Molecular recognition of a Flavobacterium DUF922 protein by a minibinder

The target is a DUF922 domain-containing protein from Flavobacterium, possibly one domain of a longer chain.

Target sequence: MLWSSKKKLTWQDFKGIPDTLNSIMLAGTCSDINFEYKSSNNLVTDYKVECTFIKSKSWTITDDAQILAHEQLHFDISELYARKIRKAFDSLKIKKNNFIENYTIIYESNIIKRNDLNKLYDSQVYGNNILQQRWIKKIESDLLKLKKYEYAY

The binder is a 64-residue miniprotein.

Starting design: VINLRFDDDEDVTVRIRTISDDVAARPPTPDDGDDAAEILAKALAAMTTPIEITVDRKKKKKKR

The two are predicted to dock like this:
């Protein structure tokens, strides 16, 4: 399921088998940032960066709306970094700086930052619904600043 | 570190997929006390980011 500004996650999108080994975990979200490129003569000629929700690996044992909003923001953070990668790749293309390593360095750097932001989010908002609402608004603002890097499918 | 290099006579499609596994722990209650920090630590430890790479290579045809 591709990220879209027109459709939010619902609990019906979570089709995976729950992890029964840990009763304190209520839901699991599995998403990806998929980077595909084509190269010729070790130069990148084409690229795309997609952010997807993996329904078969995402699971829930709750119907709580606040937990759904929490999981939605993890997916939104992945889209934010997909847009940051698209922007940086577009800059390389315009400058004709198409060495493969320039693309992979940008991708890896942004994945590290996405992972760090996801951990910071969970660390700060655990037990704090007010701070979760501030995070939701901040990520919405950051996505809006990068609106032109949203893919039209 | 992703480090991919190919022969100059190759046309290549590469797919790099970084998966994020994120979990939501149950909200803390007053009765949890110090256990709330352990619950959070378990949720953070359950966050993983595996990488999958697929490479499809084709040799270029020689010029006529």
């Amino acid at each position: 399921m591709l990220w879209s500004s027109k459709k939010k996650l619902t609990w019906q999108d979570f089709k995976g088998i729950p992890d029964t080994l840990n009763s304190i975990m209520l839901a699991g979200t599995c998403s990806d940032i998929n980077f595909e490129y084509k190269s010729s003569n070790n130069l990148v000629t084409d690229y795309k960066v997609e952010c997807t929700f993996i329904k078969s690996k995402s699971w829930t044992i709750t119907d709580d709306a606040q937990i759904l909003a929490h999981e939605q923001l993890h997916f939104d953070i992945s889209e934010l970094y997909a847009r940051k990668i698209r922007k940086a790749f577009d800059s390389l293309k315009i400058k004709k700086n198409n060495f493969i390593e320039n693309y992979t360095i940008i991708y890896e750097s942004n994945i590290i930052k996405r992972n760090d932001l996801n951990k910071l989010y969970d660390s700060q908002v655990y037990g704090n619904n007010i701070l979760q609402q501030r995070w939701i608004k901040k990520i919405e603002s950051d996505l809006l600043k990068l609106k032109k890097y949203e893919y039209a499918y | 570190v992703i480090n991919l290099r190919f022969d100059d006579d190759e046309d290549v499609t590469v797919r790099i997929r970084t998966i994020s596994d994120d979990v939501a722990a149950r909200p803390p209650t007053p009765d949890d006390g110090d256990d709330a920090a352990e619950i959070l630590a378990k949720a953070l430890a359950a966050m993983t980011t595996p990488i999958e790479i697929t490479v499809d290579r084709k040799k270029k045809k020689k010029k006529r």

The site follows an exposed stretch of target strand from Leu26 to Ser40, flanked by helices bearing His74, Tyr107 and Asn118 and loops bearing Ile24 and Tyr126. The binder pairs a long strand with the target's, backbone to backbone, and rests a helix against these loops.

All structures and binding changes here are computed, and none is confirmed by measurement. Each design is compared with the baseline, the best design up to that point.

Due to p.Val12Arg, the predicted interaction is severely undermined. Arginine keeps this strand position's backbone hydrogen bond to target Ser39, but binder Phe6 leaves target Ile100, and binder Asp8 loses its hydrogen bond to target Asn42. A long, charged side chain in place of compact valine may unsettle the neighboring loop.

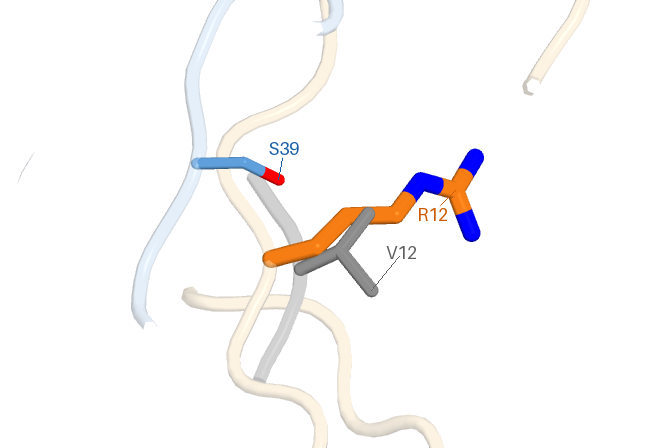
The p.Val12Arg swap beside target Ser39, with the old side chain gray, the new one orange and target residues blue. Only one of the repeated predictions is pictured each time, with dashes for its possible hydrogen bonds; the description keeps to bonds found in a majority of the models.

The p.Asp22Thr change helps predicted binding, and this design becomes the baseline. Both residues pair with the backbone of target Thr29 and lie against target His74, so the contacts do not explain the gain. Threonine is small and branched at its beta carbon, and may suit a strand better than aspartate.

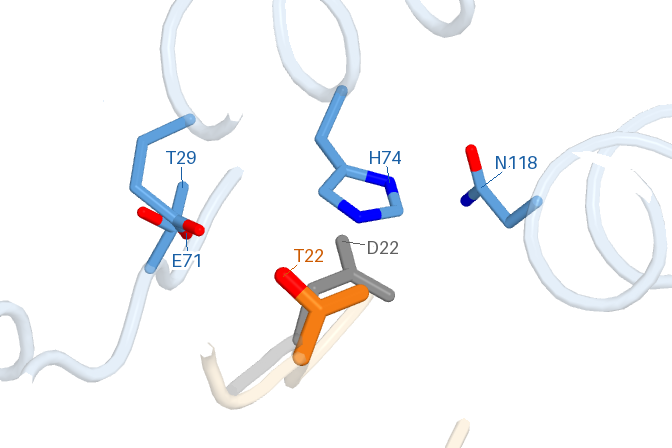
The p.Asp22Thr swap with target Thr29, Glu71, His74 and Asn118.

For p.Pro27Leu, the predicted call is sharply reduced binding. The loop proline only grazes target Leu26, Ile67 and Tyr126. Leucine settles against target Gly127, while binder Pro28 loses that contact and binder Ile39 leaves target Ile24 and Tyr126. The larger hydrophobic side chain may rearrange the loop and shift the helix beyond it.

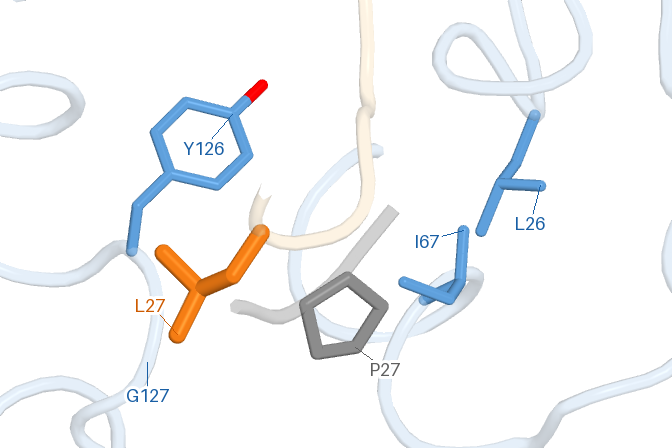
The p.Pro27Leu swap with target Leu26, Ile67, Tyr126 and Gly127.

In the model, p.Ile39Phe seems to hurt binding badly. On the binder's helix, isoleucine rests against target Ile24 and Tyr126. Phenylalanine keeps both and adds target Met25, but the backbone hydrogen bond from binder Arg26 to target Tyr126 disappears. The ring may be too bulky for this hydrophobic patch.

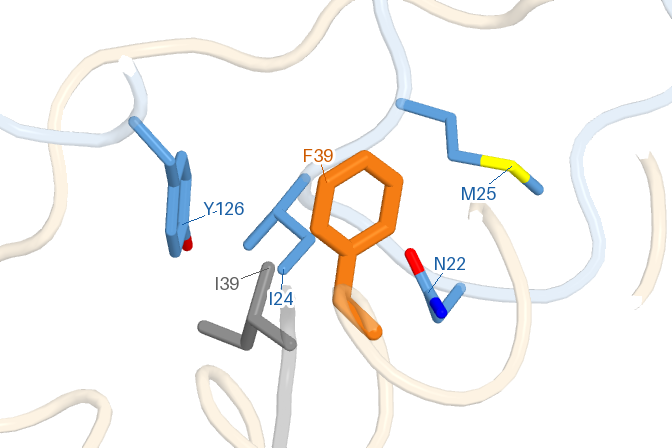
The p.Ile39Phe swap with target Asn22, Ile24, Met25 and Tyr126.

With p.Thr22Tyr, the computed interaction is greatly weakened. Tyrosine retains threonine's contacts with target Thr29 and His74 and reaches target Asn118, forming a hydrogen bond. Meanwhile binder Ser20 loses its own bond to that asparagine, and binder Leu44 shifts from target Lys119 to Asp122. Tyrosine is uncharged like threonine, so its size is the likelier problem.

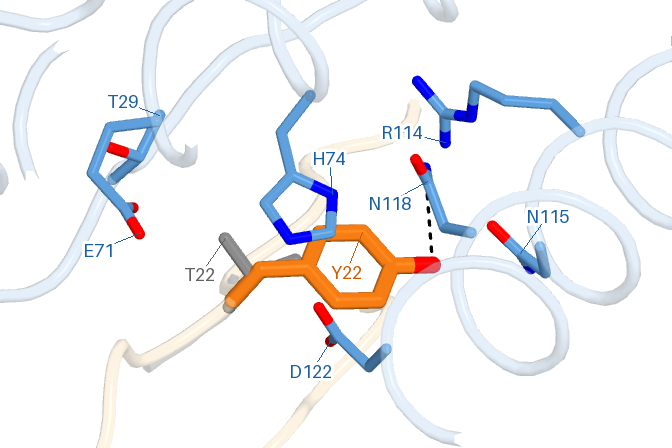
The p.Thr22Tyr swap with target Thr29, His74, Asn118 and nearby helix residues.

The p.Val1Gln change is predicted to help binding and joins Thr22 in the baseline. Either residue merely brushes target Glu108, leaving the gain unexplained by contacts. A polar side chain may simply be more comfortable at an exposed chain end.

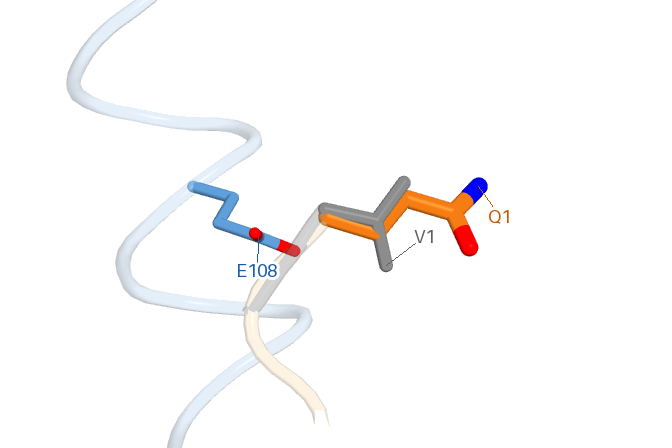
The p.Val1Gln swap beside target Glu108.

For p.Phe6Arg, the prediction is a steep fall in binding. In the binder's opening loop, phenylalanine covers target Ile100 while its backbone hydrogen-bonds to target Asn42. Arginine holds no lasting contact with the target. The ring probably anchors the loop on a nonpolar spot that a charged group serves poorly.

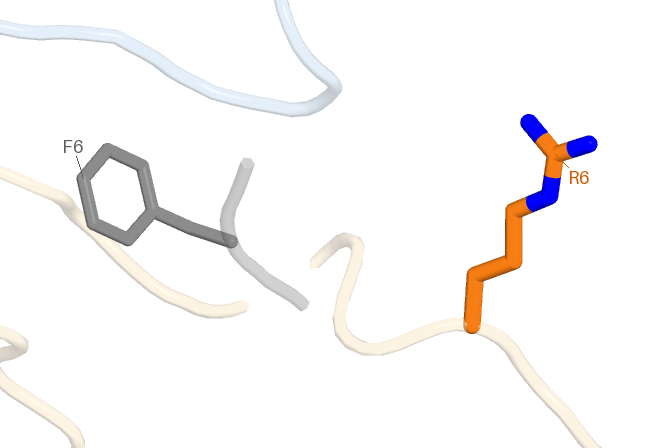
The p.Phe6Arg swap, with the old binder laid onto the new pose and no target residue close enough to draw.

The p.Ile16Met swap seems to hurt modelled binding severely. Methionine preserves the backbone pairing with target Phe35 and the packing against Phe35 and Tyr107, although that tyrosine exchanges binder Ile2 for binder Ile51. Such similar contacts hardly explain so large a loss. Isoleucine's branched shape may fit these rings, and support the strand, better than a flexible chain.

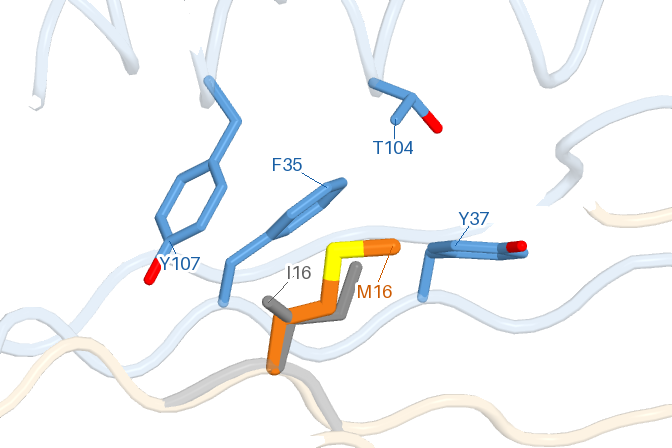
The p.Ile16Met swap with target Phe35, Tyr37, Thr104 and Tyr107.

With p.Ala24Val/p.Pro27Asp, the predicted interaction is essentially undisturbed, and the baseline stays. Valine keeps alanine's backbone bonds to target Leu26 and Ala27 and adds packing against Ala27, Ile67, His70 and Glu71. Aspartate, like proline, makes only glancing contact. Binder Val23 loses target Met25, and binder Arg26 and Ile39 lose their contacts with target Tyr126. Gains and losses may cancel, but the two swaps cannot be judged separately.

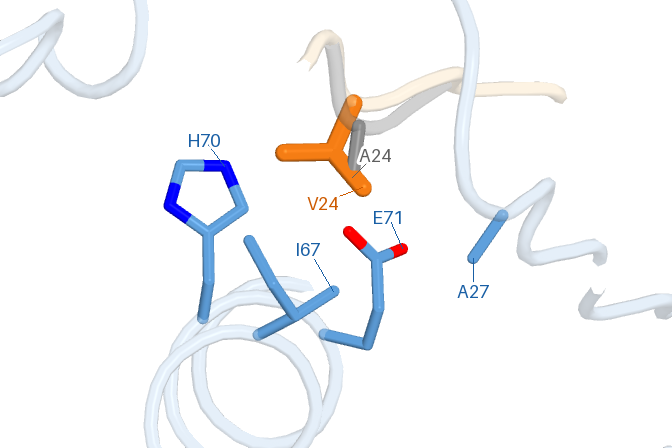
The p.Ala24Val swap with target Ala27, Ile67, His70 and Glu71.

The p.Arg17Leu change hurts predicted binding. From the binder's strand, arginine lies across target Asp32 and Asn34 and forms a salt bridge with the aspartate. Leucine retains only Asn34. Losing the charge pair is the likely cost on this polar surface.

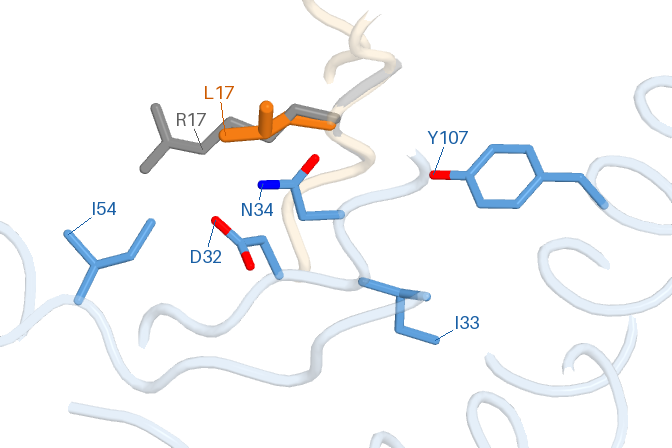
The p.Arg17Leu swap with target Asp32, Asn34 and their neighbors.

For p.Asp8His/p.Arg17Phe, the predicted call is much weaker binding. Histidine gives up aspartate's hydrogen bond to target Asn42. Phenylalanine still covers target Asp32 and Asn34 but cannot form the salt bridge. The result fits a need for positive charge at binder position 17, though histidine may share the blame.

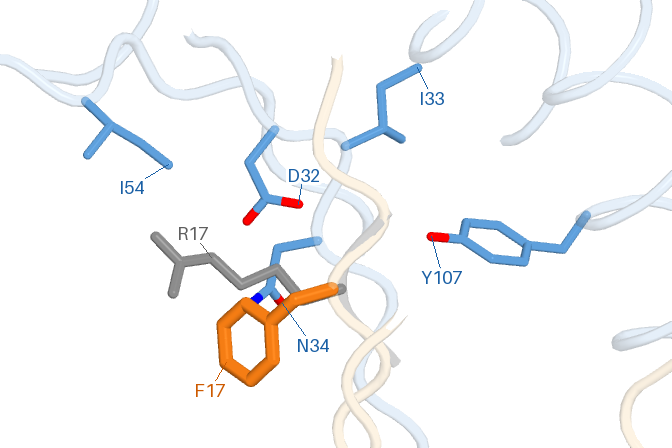
The p.Arg17Phe swap with target Asp32, Asn34 and their neighbors.

The pair p.Ile16Arg/p.Met47Tyr seems to hurt predicted binding heavily. In the baseline, Ile16 sits against target Phe35 and Tyr107, and the loop residue Met47 against target Asn118, Lys119 and Asp122. The variant cannot be placed reliably on the target, so its contacts are unknown. A charge in isoleucine's nonpolar seat is a plausible cause, but the tyrosine cannot be excluded.

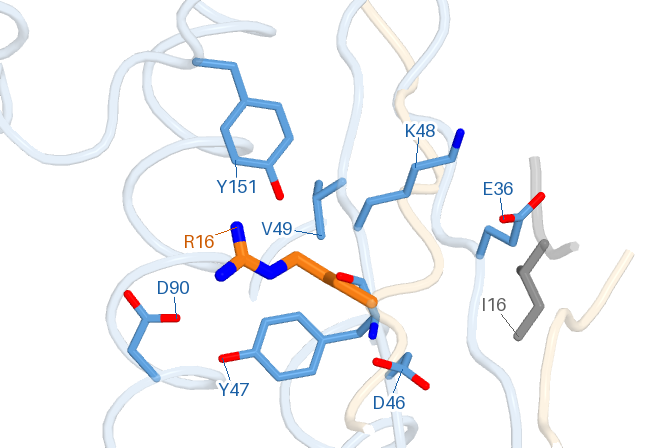
The p.Ile16Arg swap, with the variant laid onto the earlier design's pose, near target residues including Glu36, Asp46, Tyr47 and Lys48.

With p.Asp8Thr, the computed interaction is about the same, and the swap is not kept. Threonine loses the hydrogen bond to target Asn42 and only skims Asn41 and Asn42. That bond therefore appears dispensable, and its loss alone is unlikely to explain the earlier results with p.Val12Arg and p.Asp8His/p.Arg17Phe.

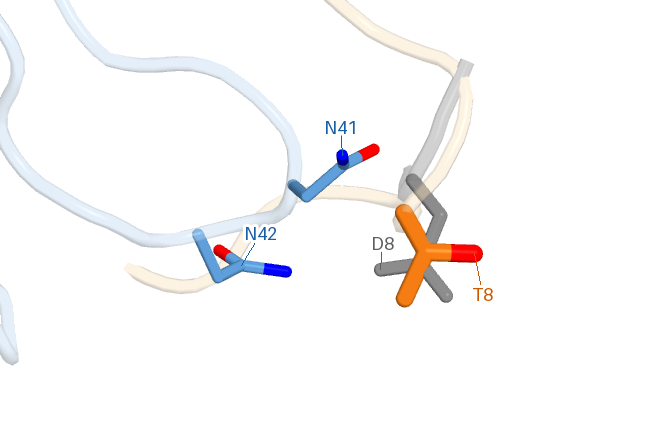
The p.Asp8Thr swap beside target Asn41 and Asn42.

The p.Ile39Lys change greatly hurts predicted binding. Lysine keeps target Ile24 but leaves Tyr126. Binder Arg26 also loses its backbone bond to that tyrosine, and binder Leu40 leaves target Ser123. Taken with the phenylalanine result, this suggests that the patch prefers a medium-sized aliphatic side chain to either a charge or a ring.

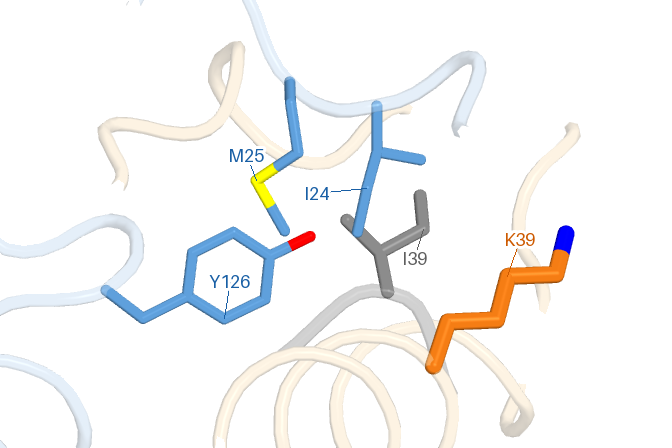
The p.Ile39Lys swap with target Ile24, Met25 and Tyr126.

For p.Ser20Phe/p.Lys42Ala, the predicted call is enhanced binding, and both swaps enter the baseline. Phenylalanine keeps the backbone pairing with target Ser31 and trades serine's hydrogen bond to target Asn118 for packing against His74, Arg114 and Asn118. Rings can lie favorably against such flat polar groups. Helix position 42 has only slight contact with target Met25 before and after. The contacts point toward phenylalanine, but neither swap is tested alone.

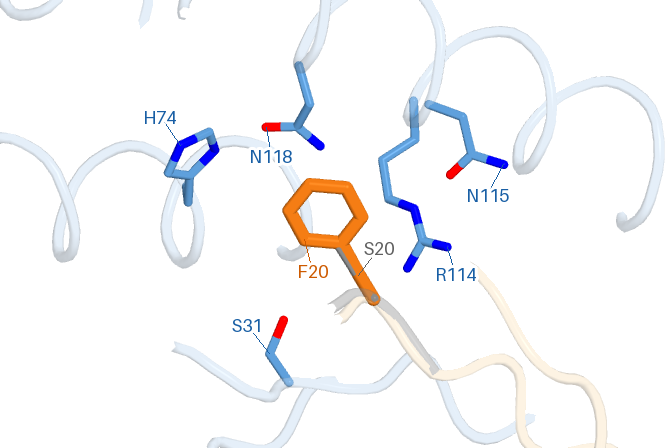
The p.Ser20Phe swap with target Ser31, His74, Arg114, Asn115 and Asn118.

The p.Asp11Ile swap seems not to matter for predicted binding and is left out. Isoleucine loses aspartate's hydrogen bond to target Ser40, a bond that apparently contributes little at this end of the strand. Binder Phe20 also moves from target His74 and Asn118 toward Ser31, Asp32 and Ile33, so the ring's exact placement is uncertain.

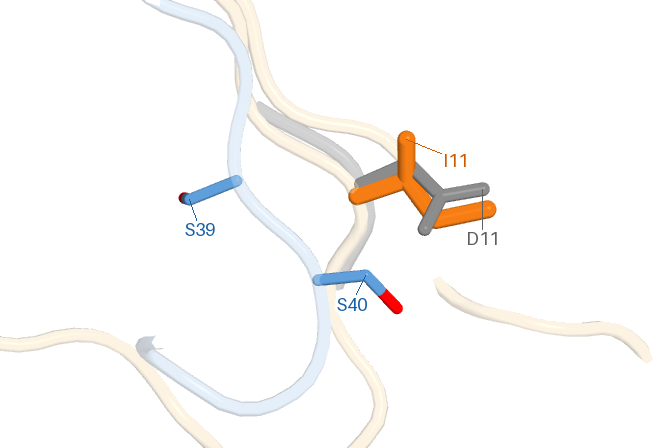
The p.Asp11Ile swap beside target Ser39 and Ser40.

The best design overall carries p.Val1Gln/p.Ser20Phe/p.Asp22Thr/p.Lys42Ala. It is predicted to bind far better than the starting design, and its interface is modelled with confidence.

Final design: QINLRFDDDEDVTVRIRTIFDTVAARPPTPDDGDDAAEILAAALAAMTTPIEITVDRKKKKKKR

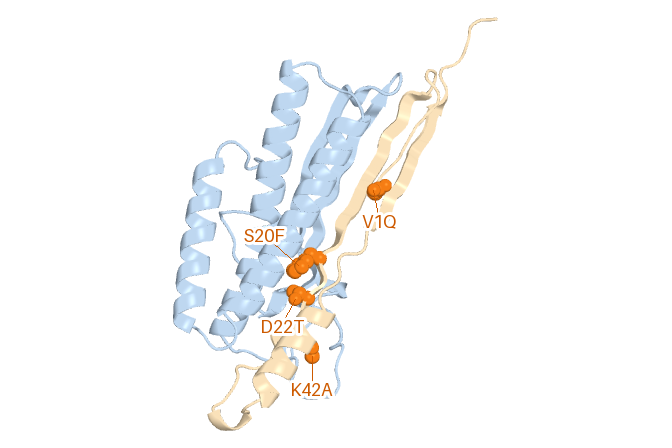
The final complex, with the target pale blue, the binder pale orange and side chains that differ from the start as orange spheres.

For this target, the predictions favor a binder strand whose backbone pairs with the target from Ser39 back to Leu26. Along that strand they favor compact valine at position 12, branched isoleucine at 16 against target Phe35 and Tyr107, arginine at 17 opposite target Asp32, and small threonine at 22 beside target His74. Phenylalanine at 20 is favored in company with alanine at 42. On either side of the strand, binder Phe6 covers target Ile100, and binder Ile39 fits against target Ile24 and Tyr126. Polar glutamine suits position 1, while the hydrogen bonds of binder Asp8 and Asp11 each appear optional.

The predictions disfavor positive charge at binder positions 6, 12 and 39, aromatic rings at 22 and 39, methionine at 16, leucine at 27, and loss of the salt bridge at 17. A side chain that reaches more of the target is not necessarily better, and seems to help only where it leaves the surrounding fit intact.